Scientist: The binder covers a patch of helices and loops, rich in aromatic side chains and arginines, on holo-[acyl-carrier-protein] synthase from Actinomycetes.

The target's sequence is: MNGGSGPTGVGLDLLDRTELDRLTTRRWFLRYCYAPEEIERAHRLTGRRRQEYLAGRFAAKEAVLKALGRGLFQGVAPRDILVGRAAGGAPHVELRGSAAEAAPGTTVLISITHKGDAVAAVALTVPRDDIPCDDIPSDDIPRTHDEEERRGS

The starting design, an 89-residue minibinder, is: MSNLEKVERLGAYFEENGDRLSLEGVRRVMLAIFPAAIEFLREVGDYRAARDVADVSRLFVEDGHDPVQALRHVVRFLREAVRAAERAR

Computed backbone of the complex, before any changes:
């Protein structure tokens, strides 16, 4: 397959949805583990739904970290692994900051499930196919922000 | 004693005794284990992990007291981080 290189990784996390109840009351934990958008979303939820939301996102972030061969406190803050939803409602992952730095050119796929008190997430990291430039002469390539910066005025 | 040994000893002590510590005792353990972990990570050149832990430590200091059960997770994560960094050097 043209394009992508680098390793594929897989991670799995399983937790009881109540395991984080005490940690998610702590501002430091929320600010380390969740993006501002996720925290705002959690504030609009209450009770069991908030608990499930926070636990599901944490499980997904842990699964992503494991797929990257890492864990908490190992150089990738979980807040930089933003879990949202794509059109159609499937979970979607955006890598930012420390996560984007650790996994350049990587696509992340996840699935999250709940059963009873358990939450599980699986993550798959795959190389993102780059746009092939081999067959495109440099003169015909549209200018990018980086190319505009290099050329000056 | 080496910073890795400090993290492991403080971590084991907290796992064994945390429920019997006063709130001040719990906080003292945490304020000792964070710097030891940060210093070890810097010693082995894992500067990204050191910054990560330092950010958490700063936020922890700002928030005040935490329940023991929550801090058991933190201690476990710190021990895993220093062990991972040790294996990588």
């Amino acid at each position: 397959m043209n394009g992508g290189s680098g390793p594929t990784g897989v991670g799995l996390d399983l937790l009881d949805r109540t395991e984080l109840d005490r940690l998610t009351t702590r501002r430091w934990f929320l600010r380390y583990c969740y993006a501002p958008e996720e925290i705002e979303r959690a504030h609009r939820l209450t009770g069991r739904r908030r608990q499930e939301y926070l636990a599901g996102r944490f499980a997904a972030k842990e699964a992503v970290l494991k797929a990257l061969g890492r864990g908490l406190f190992q150089g990738v803050a979980p807040r930089d692994i933003l879990v949202g939803r794509a059109a159609g409602g499937a979970p979607h992952v955006e890598l930012r900051g420390s996560a984007a730095e650790a996994a350049p050119g990587t696509t992340v796929l996840i699935s999250i499930t709940h059963k009873g008190d358990a939450v599980a997430a699986v993550a798959l990291t795959v190389p993102r196919d780059d746009i092939p430039c081999d067959d495109i002469p440099s003169d015909d390539i549209p200018r990018t922000h980086d190319e505009e910066e290099r050329r000056g005025s | 004693m080496s910073n890795l040994e400090k993290v492991e000893r403080l971590g084991a002590y907290f796992e064994e005794n945390g429920d019997r510590l006063s709130l001040e005792g719990v906080r003292r353990v945490m304020l000792a284990i964070f710097p030891a972990a940060i210093e070890f990570l810097r010693e082995v050149g894992d500067y990204r992990a050191a910054r990560d832990v330092a950010d958490v430590s700063r936020l922890f200091v700002e928030d005040g007291h935490d329940p023991v059960q929550a801090l058991r997770h933190v201690v476990r994560f710190l021990r895993e981080a220093v062990r991972a960094a040790e294996r990588a050097r």

Colleague: Every structure and outcome here is computed, with nothing measured in a lab.

Scientist: Each step mutates the running best, beginning with A49L/D52H in binder helix 3. Ala49 touches target Gln74, while Asp52 hydrogen-bonds to target Tyr32 and the backbone of Gln74 and Gly75. Does the pair weaken or strengthen binding?

Colleague: It greatly weakens predicted binding, and no reliable pose emerges. Losing the aspartate's hydrogen bonds is a plausible cause, but either mutation could be responsible. The starting design stays.

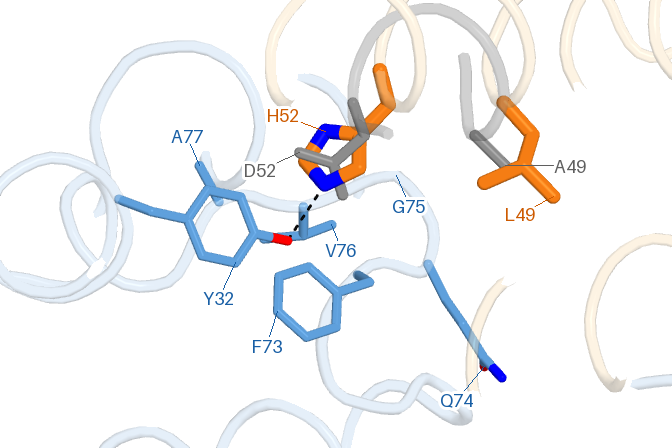
A49L/D52H near target Tyr32, Gln74 and Gly75, with old side chains gray, new ones orange and target residues blue. Here and below, any dashes link polar atoms that lie close in one sampled model; the text counts only contacts that most of the models share.

Scientist: L78Q, in helix 4, replaces a leucine resting on target Phe73. Which binds more strongly, the variant or the running best?

Colleague: The running best, by a wide predicted margin. The variant cannot be placed with confidence. A polar amide probably makes a poor partner for that hydrophobic ring.

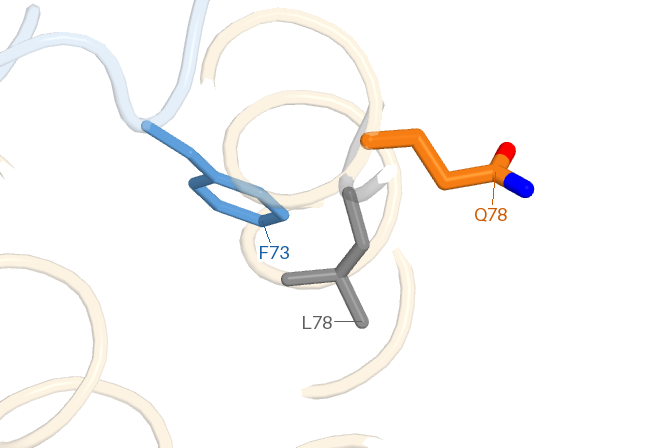
L78Q beside target Phe73, laid onto the earlier design's pose.

Scientist: A49S adds a hydroxyl where the alanine meets target Gln74. Does the association become less stable?

Colleague: No, it is predicted to become more stable, making this the running best. Ser49 still touches Gln74, and binder Glu62 gains a salt bridge to target Arg31. A small polar side chain may suit this loop.

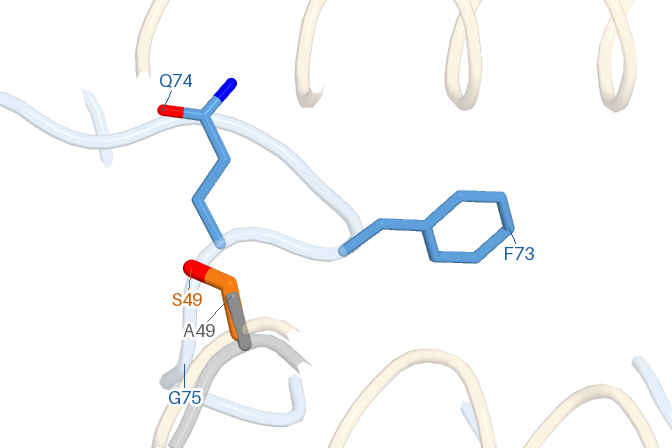
A49S beside target Phe73, Gln74 and Gly75.

Scientist: In helix 4, Ala70 lies against target Leu23. Would A70S make the binder better?

Colleague: Probably, yes, and it carries forward. Serine keeps that contact, and binder Asp55 gains a salt bridge to target Arg79. Binder Phe60 loses its packing against target Trp28, and binder Asp63 its bridge to target Arg27. The local contact doesn't explain the gain.

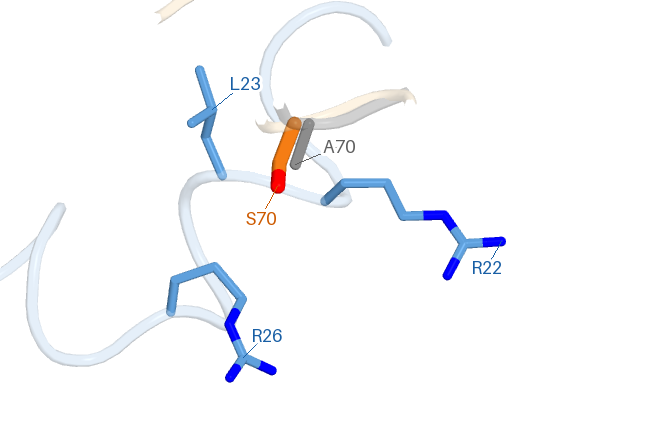
A70S near target Arg22, Leu23 and Arg26.

Scientist: D55L removes the helix 3 aspartate now paired with target Arg79. Does binding weaken or strengthen?

Colleague: It is predicted to weaken, so Asp55 stays. The binder sits differently, with Leu55 against target Leu20, Leu23, Phe29 and Phe58. The charge pair may help hold the earlier orientation.

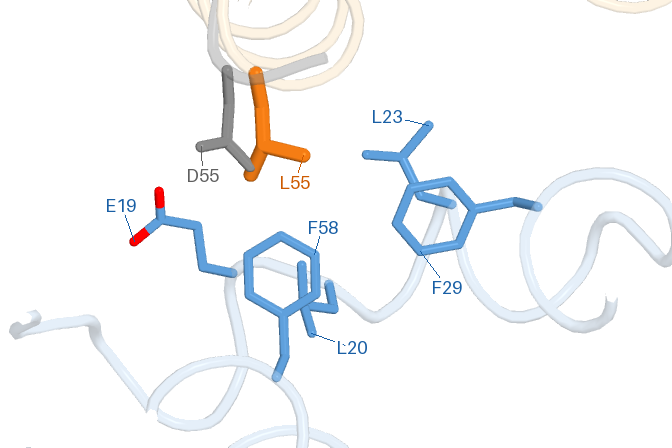
D55L near target Leu20, Leu23, Phe29 and Phe58, with the old binder laid onto the new pose.

Scientist: S49D/L59F changes the serine by target Gln74 and a helix 3 leucine touching target Trp28, Arg31 and Tyr32. How does it rank against the running best?

Colleague: The running best is expected to bind far more strongly, and the variant's placement is uncertain. Charge at 49 or bulk at 59 could be responsible; this step cannot separate them.

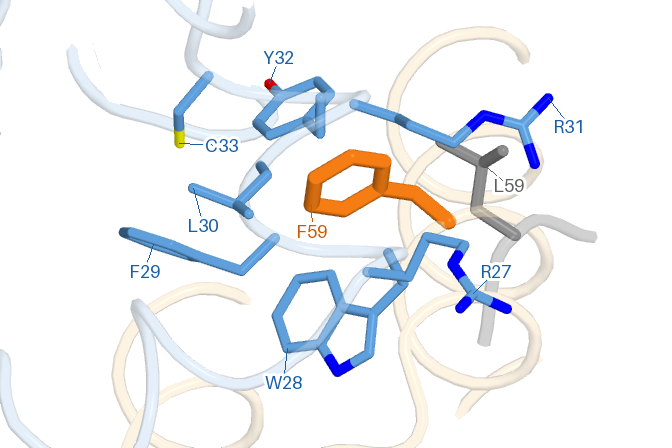
L59F near target Trp28, Arg31 and Tyr32, laid onto the earlier design's pose.

Scientist: H65W/D66Q alters the binder's loop. The His65 backbone hydrogen-bonds to target Arg26, while Asp66 forms a salt bridge with that arginine and a hydrogen bond with target Trp28. Is the association less stable?

Colleague: No, predicted stability is about the same, and the pair isn't kept. Trp65 only grazes Arg26, but Gln66 hydrogen-bonds to both target residues. Those bonds, with new ones from binder Ser49 and Ser70, may offset the lost charge pair.

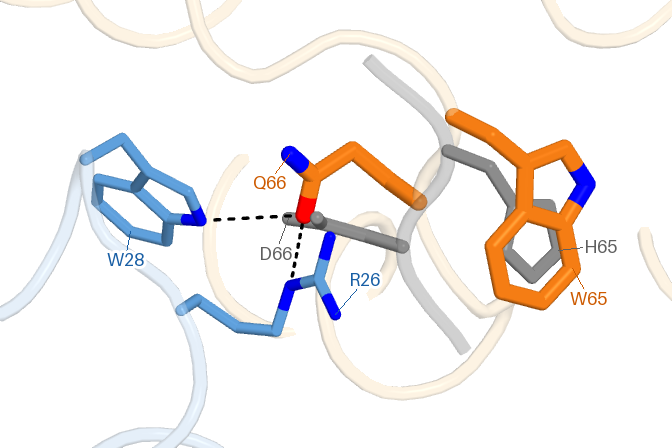
H65W/D66Q beside target Arg26 and Trp28.

Scientist: Asp63, in helix 3, pairs with target Arg26, hydrogen-bonds to the Arg27 backbone and touches Trp28. Would D63N improve the binder?

Colleague: Probably not; it looks far worse, with no dependable pose. Asparagine is nearly the same size, which suggests that the negative charge matters beside these arginines.

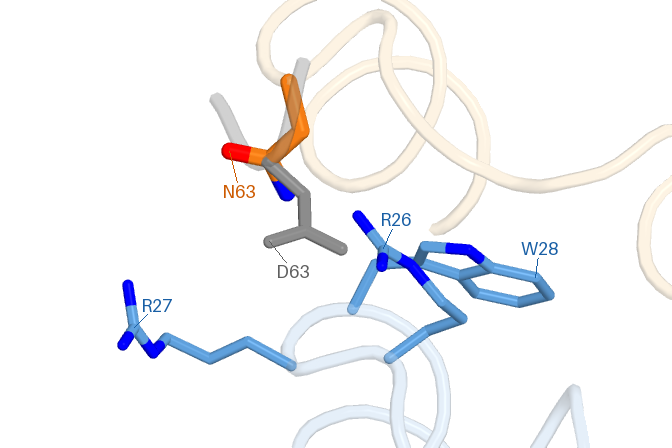
D63N near target Arg26, Arg27 and Trp28, laid onto the earlier design's pose.

Scientist: D63Y puts a tyrosine in place of that same partner of target Arg26. Does it weaken or strengthen binding?

Colleague: Predicted binding weakens sharply, again without a trustworthy pose. An aromatic ring apparently cannot stand in for the compact carboxylate, so Asp63 stays.

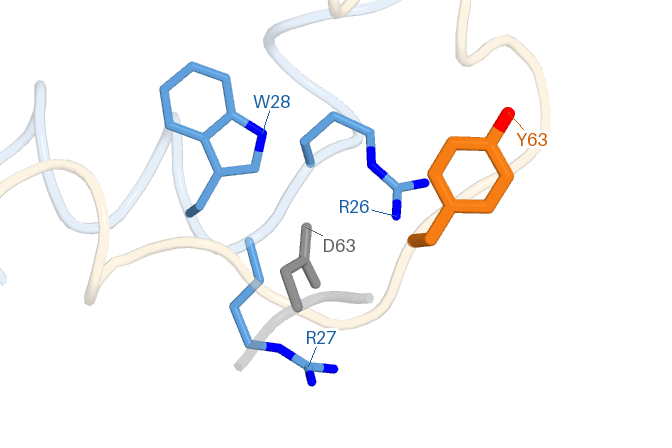
D63Y near target Arg26, Arg27 and Trp28, laid onto the earlier design's pose.

Scientist: A84I enlarges a helix 4 residue that just brushes target Gln74. Which version binds more strongly?

Colleague: The running best, by far, in the prediction. Ile84 also hardly reaches Gln74, so the contacts leave this drop unexplained.

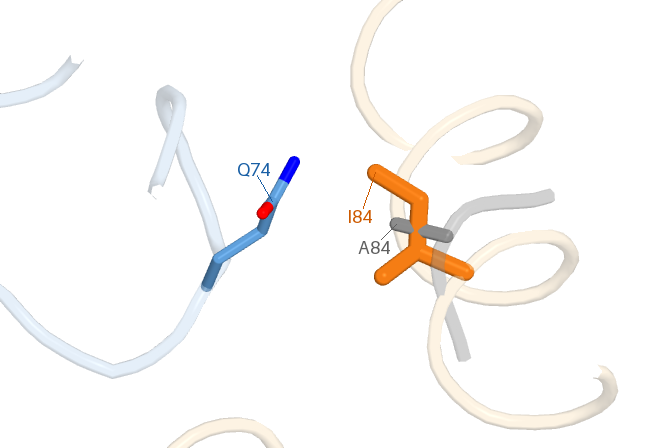
A84I near target Gln74.

Scientist: F60V shrinks a helix 3 residue that scarcely meets target Trp28. Does that destabilize the association?

Colleague: No, the modelled association is more stable, and this becomes the running best. Val60 nestles against Trp28, and binder Ser49 hydrogen-bonds to the target's Gly75 backbone, though some contacts go, including binder Glu62's salt bridge. The smaller side chain may fit better beside the tryptophan.

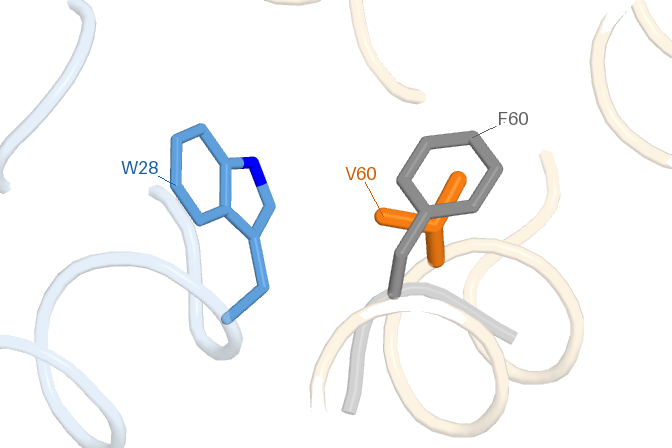
F60V beside target Trp28.

Scientist: Would V60Y, replacing that valine against target Trp28, make the binder better?

Colleague: Probably not; it looks worse, and Val60 stays. Tyr60 still contacts Trp28, and binder Asp63 even gains hydrogen bonds to the target backbone, while binder Pro67 leaves target Arg26. Both aromatics trail valine, suggesting a size preference.

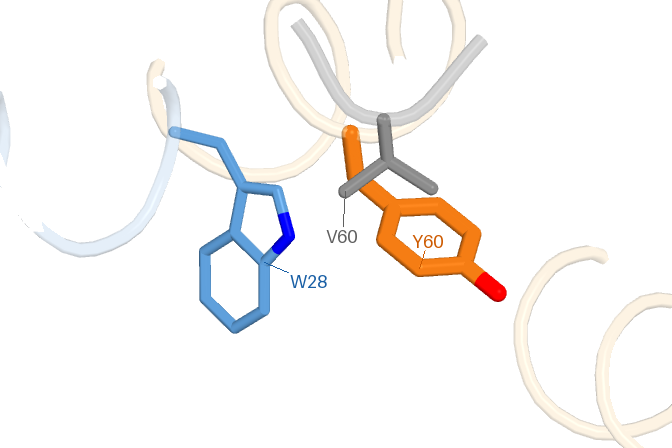
V60Y beside target Trp28.

Scientist: S49N replaces the serine bonded to the target's Gly75 backbone. Is binding weaker or stronger?

Colleague: Much weaker, as computed. Asn49 bonds to the target's Phe73 backbone instead and presses against Phe73 and Gln74. The larger amide may crowd this loop, and serine stays.

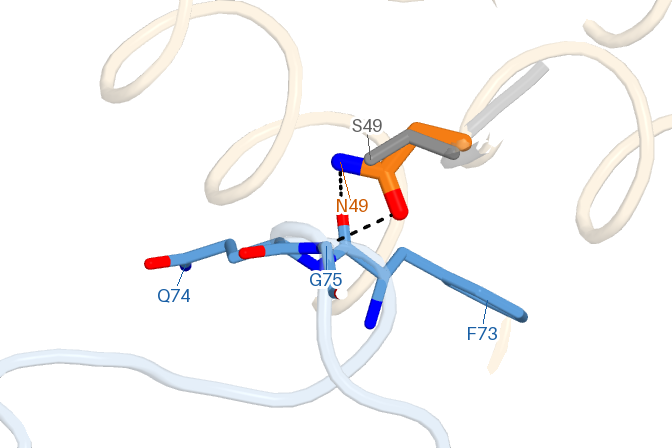
S49N beside target Phe73, Gln74 and Gly75.

Scientist: L78Q comes up again, with Leu78 still against target Phe73. How does it rank against the present running best?

Colleague: Far lower in predicted binding. This time Gln78 is modelled touching Phe73, which suggests that contact alone is insufficient and the ring needs a nonpolar neighbor.

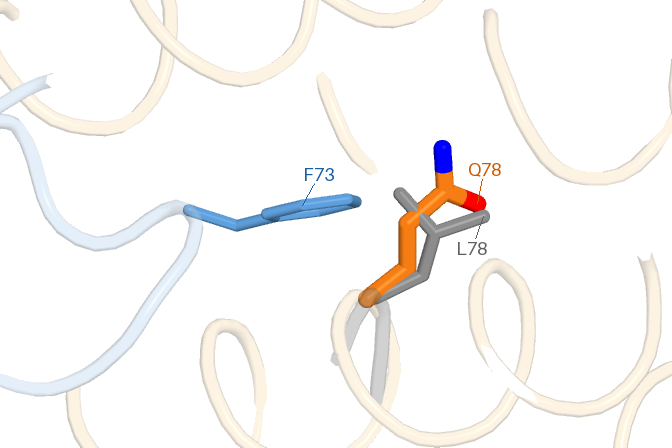
L78Q beside target Phe73.

Scientist: R48W removes a helix 3 salt bridge to target Glu101. Does the association lose stability?

Colleague: No, computed stability is about level, and Arg48 stays. Trp48 lies against target Glu101 and Ala102, while binder Arg51 takes over the salt bridge, which may compensate.

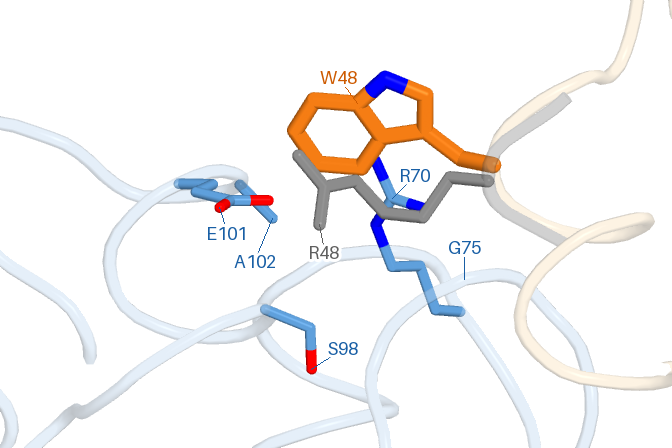
R48W near target Glu101 and Ala102, with the old binder laid onto the new pose.

Scientist: S49E puts glutamate where serine bonds to the target's Gly75 backbone. Would that be an improvement?

Colleague: Probably not; it looks far worse and has no convincing pose. That fits limited room at this position, though charge may contribute too.

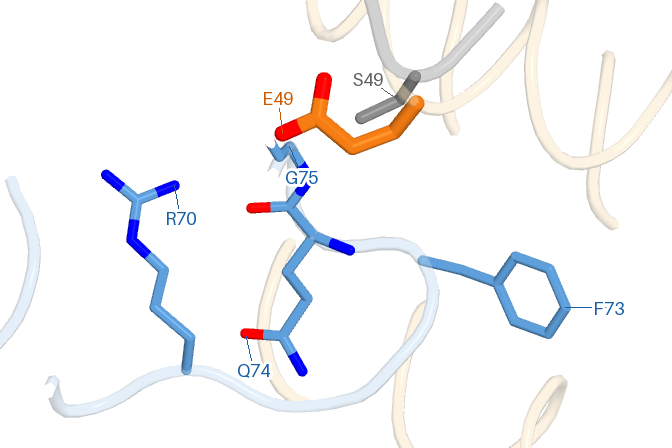
S49E near target Phe73, Gln74 and Gly75, laid onto the earlier design's pose.

Scientist: P67E/F77W changes a loop proline touching target Arg26 and a helix 4 phenylalanine against target Trp28, Leu72 and Phe73. Does it weaken or strengthen binding?

Colleague: It strengthens predicted binding, and both mutations are kept. Glu67 forms a salt bridge with target Arg22, while Trp77 retains the old partners and also reaches target Phe29. Charge pairing and broader aromatic packing could each help, but neither is tested alone.

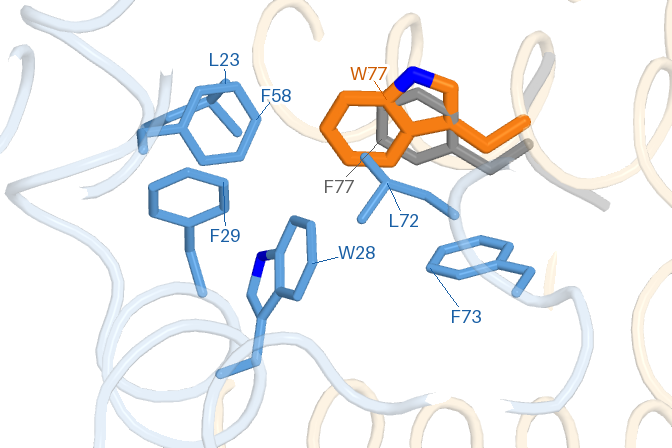
F77W among target Trp28, Phe29, Leu72 and Phe73.

Scientist: Which design is best overall?

Colleague: The one carrying A49S/F60V/P67E/A70S/F77W. It ranks far above the start and has a confidently predicted interface.

Its sequence is: MSNLEKVERLGAYFEENGDRLSLEGVRRVMLAIFPAAIEFLREVGDYRSARDVADVSRLVVEDGHDEVQSLRHVVRWLREAVRAAERAR

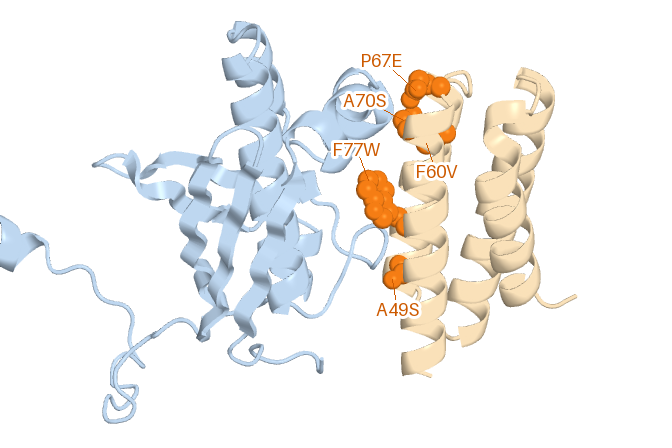
The whole final complex, with the target pale blue, the binder pale orange and side chains that differ from the start as orange spheres.

Scientist: So what does this target want from a binder?

Colleague: The predictions favor a hydrophobic center over target Trp28 and Phe73, supplied by binder Val53, Val56, Leu59, Val60, Val74, Trp77, Leu78 and Ala81. Position 60 does better with compact valine than with either aromatic tried, and 78 with leucine than with glutamine.

Around that center, they favor acidic side chains facing the target's arginines: binder Asp63 and Asp66 at Arg26, Asp55 at Arg79, Glu62 at Arg31 and Glu67 at Arg22. The target's loop at Gln74 and Gly75 offers backbone hydrogen bonds to binder Asp52 and a small serine at 49.

Binder positions 48, 65 and 66 look tolerant of the mutations tried. The predictions argue against side chains larger than serine at 49, replacing the aspartate at 55 or 63, a polar amide at 78, and isoleucine at 84.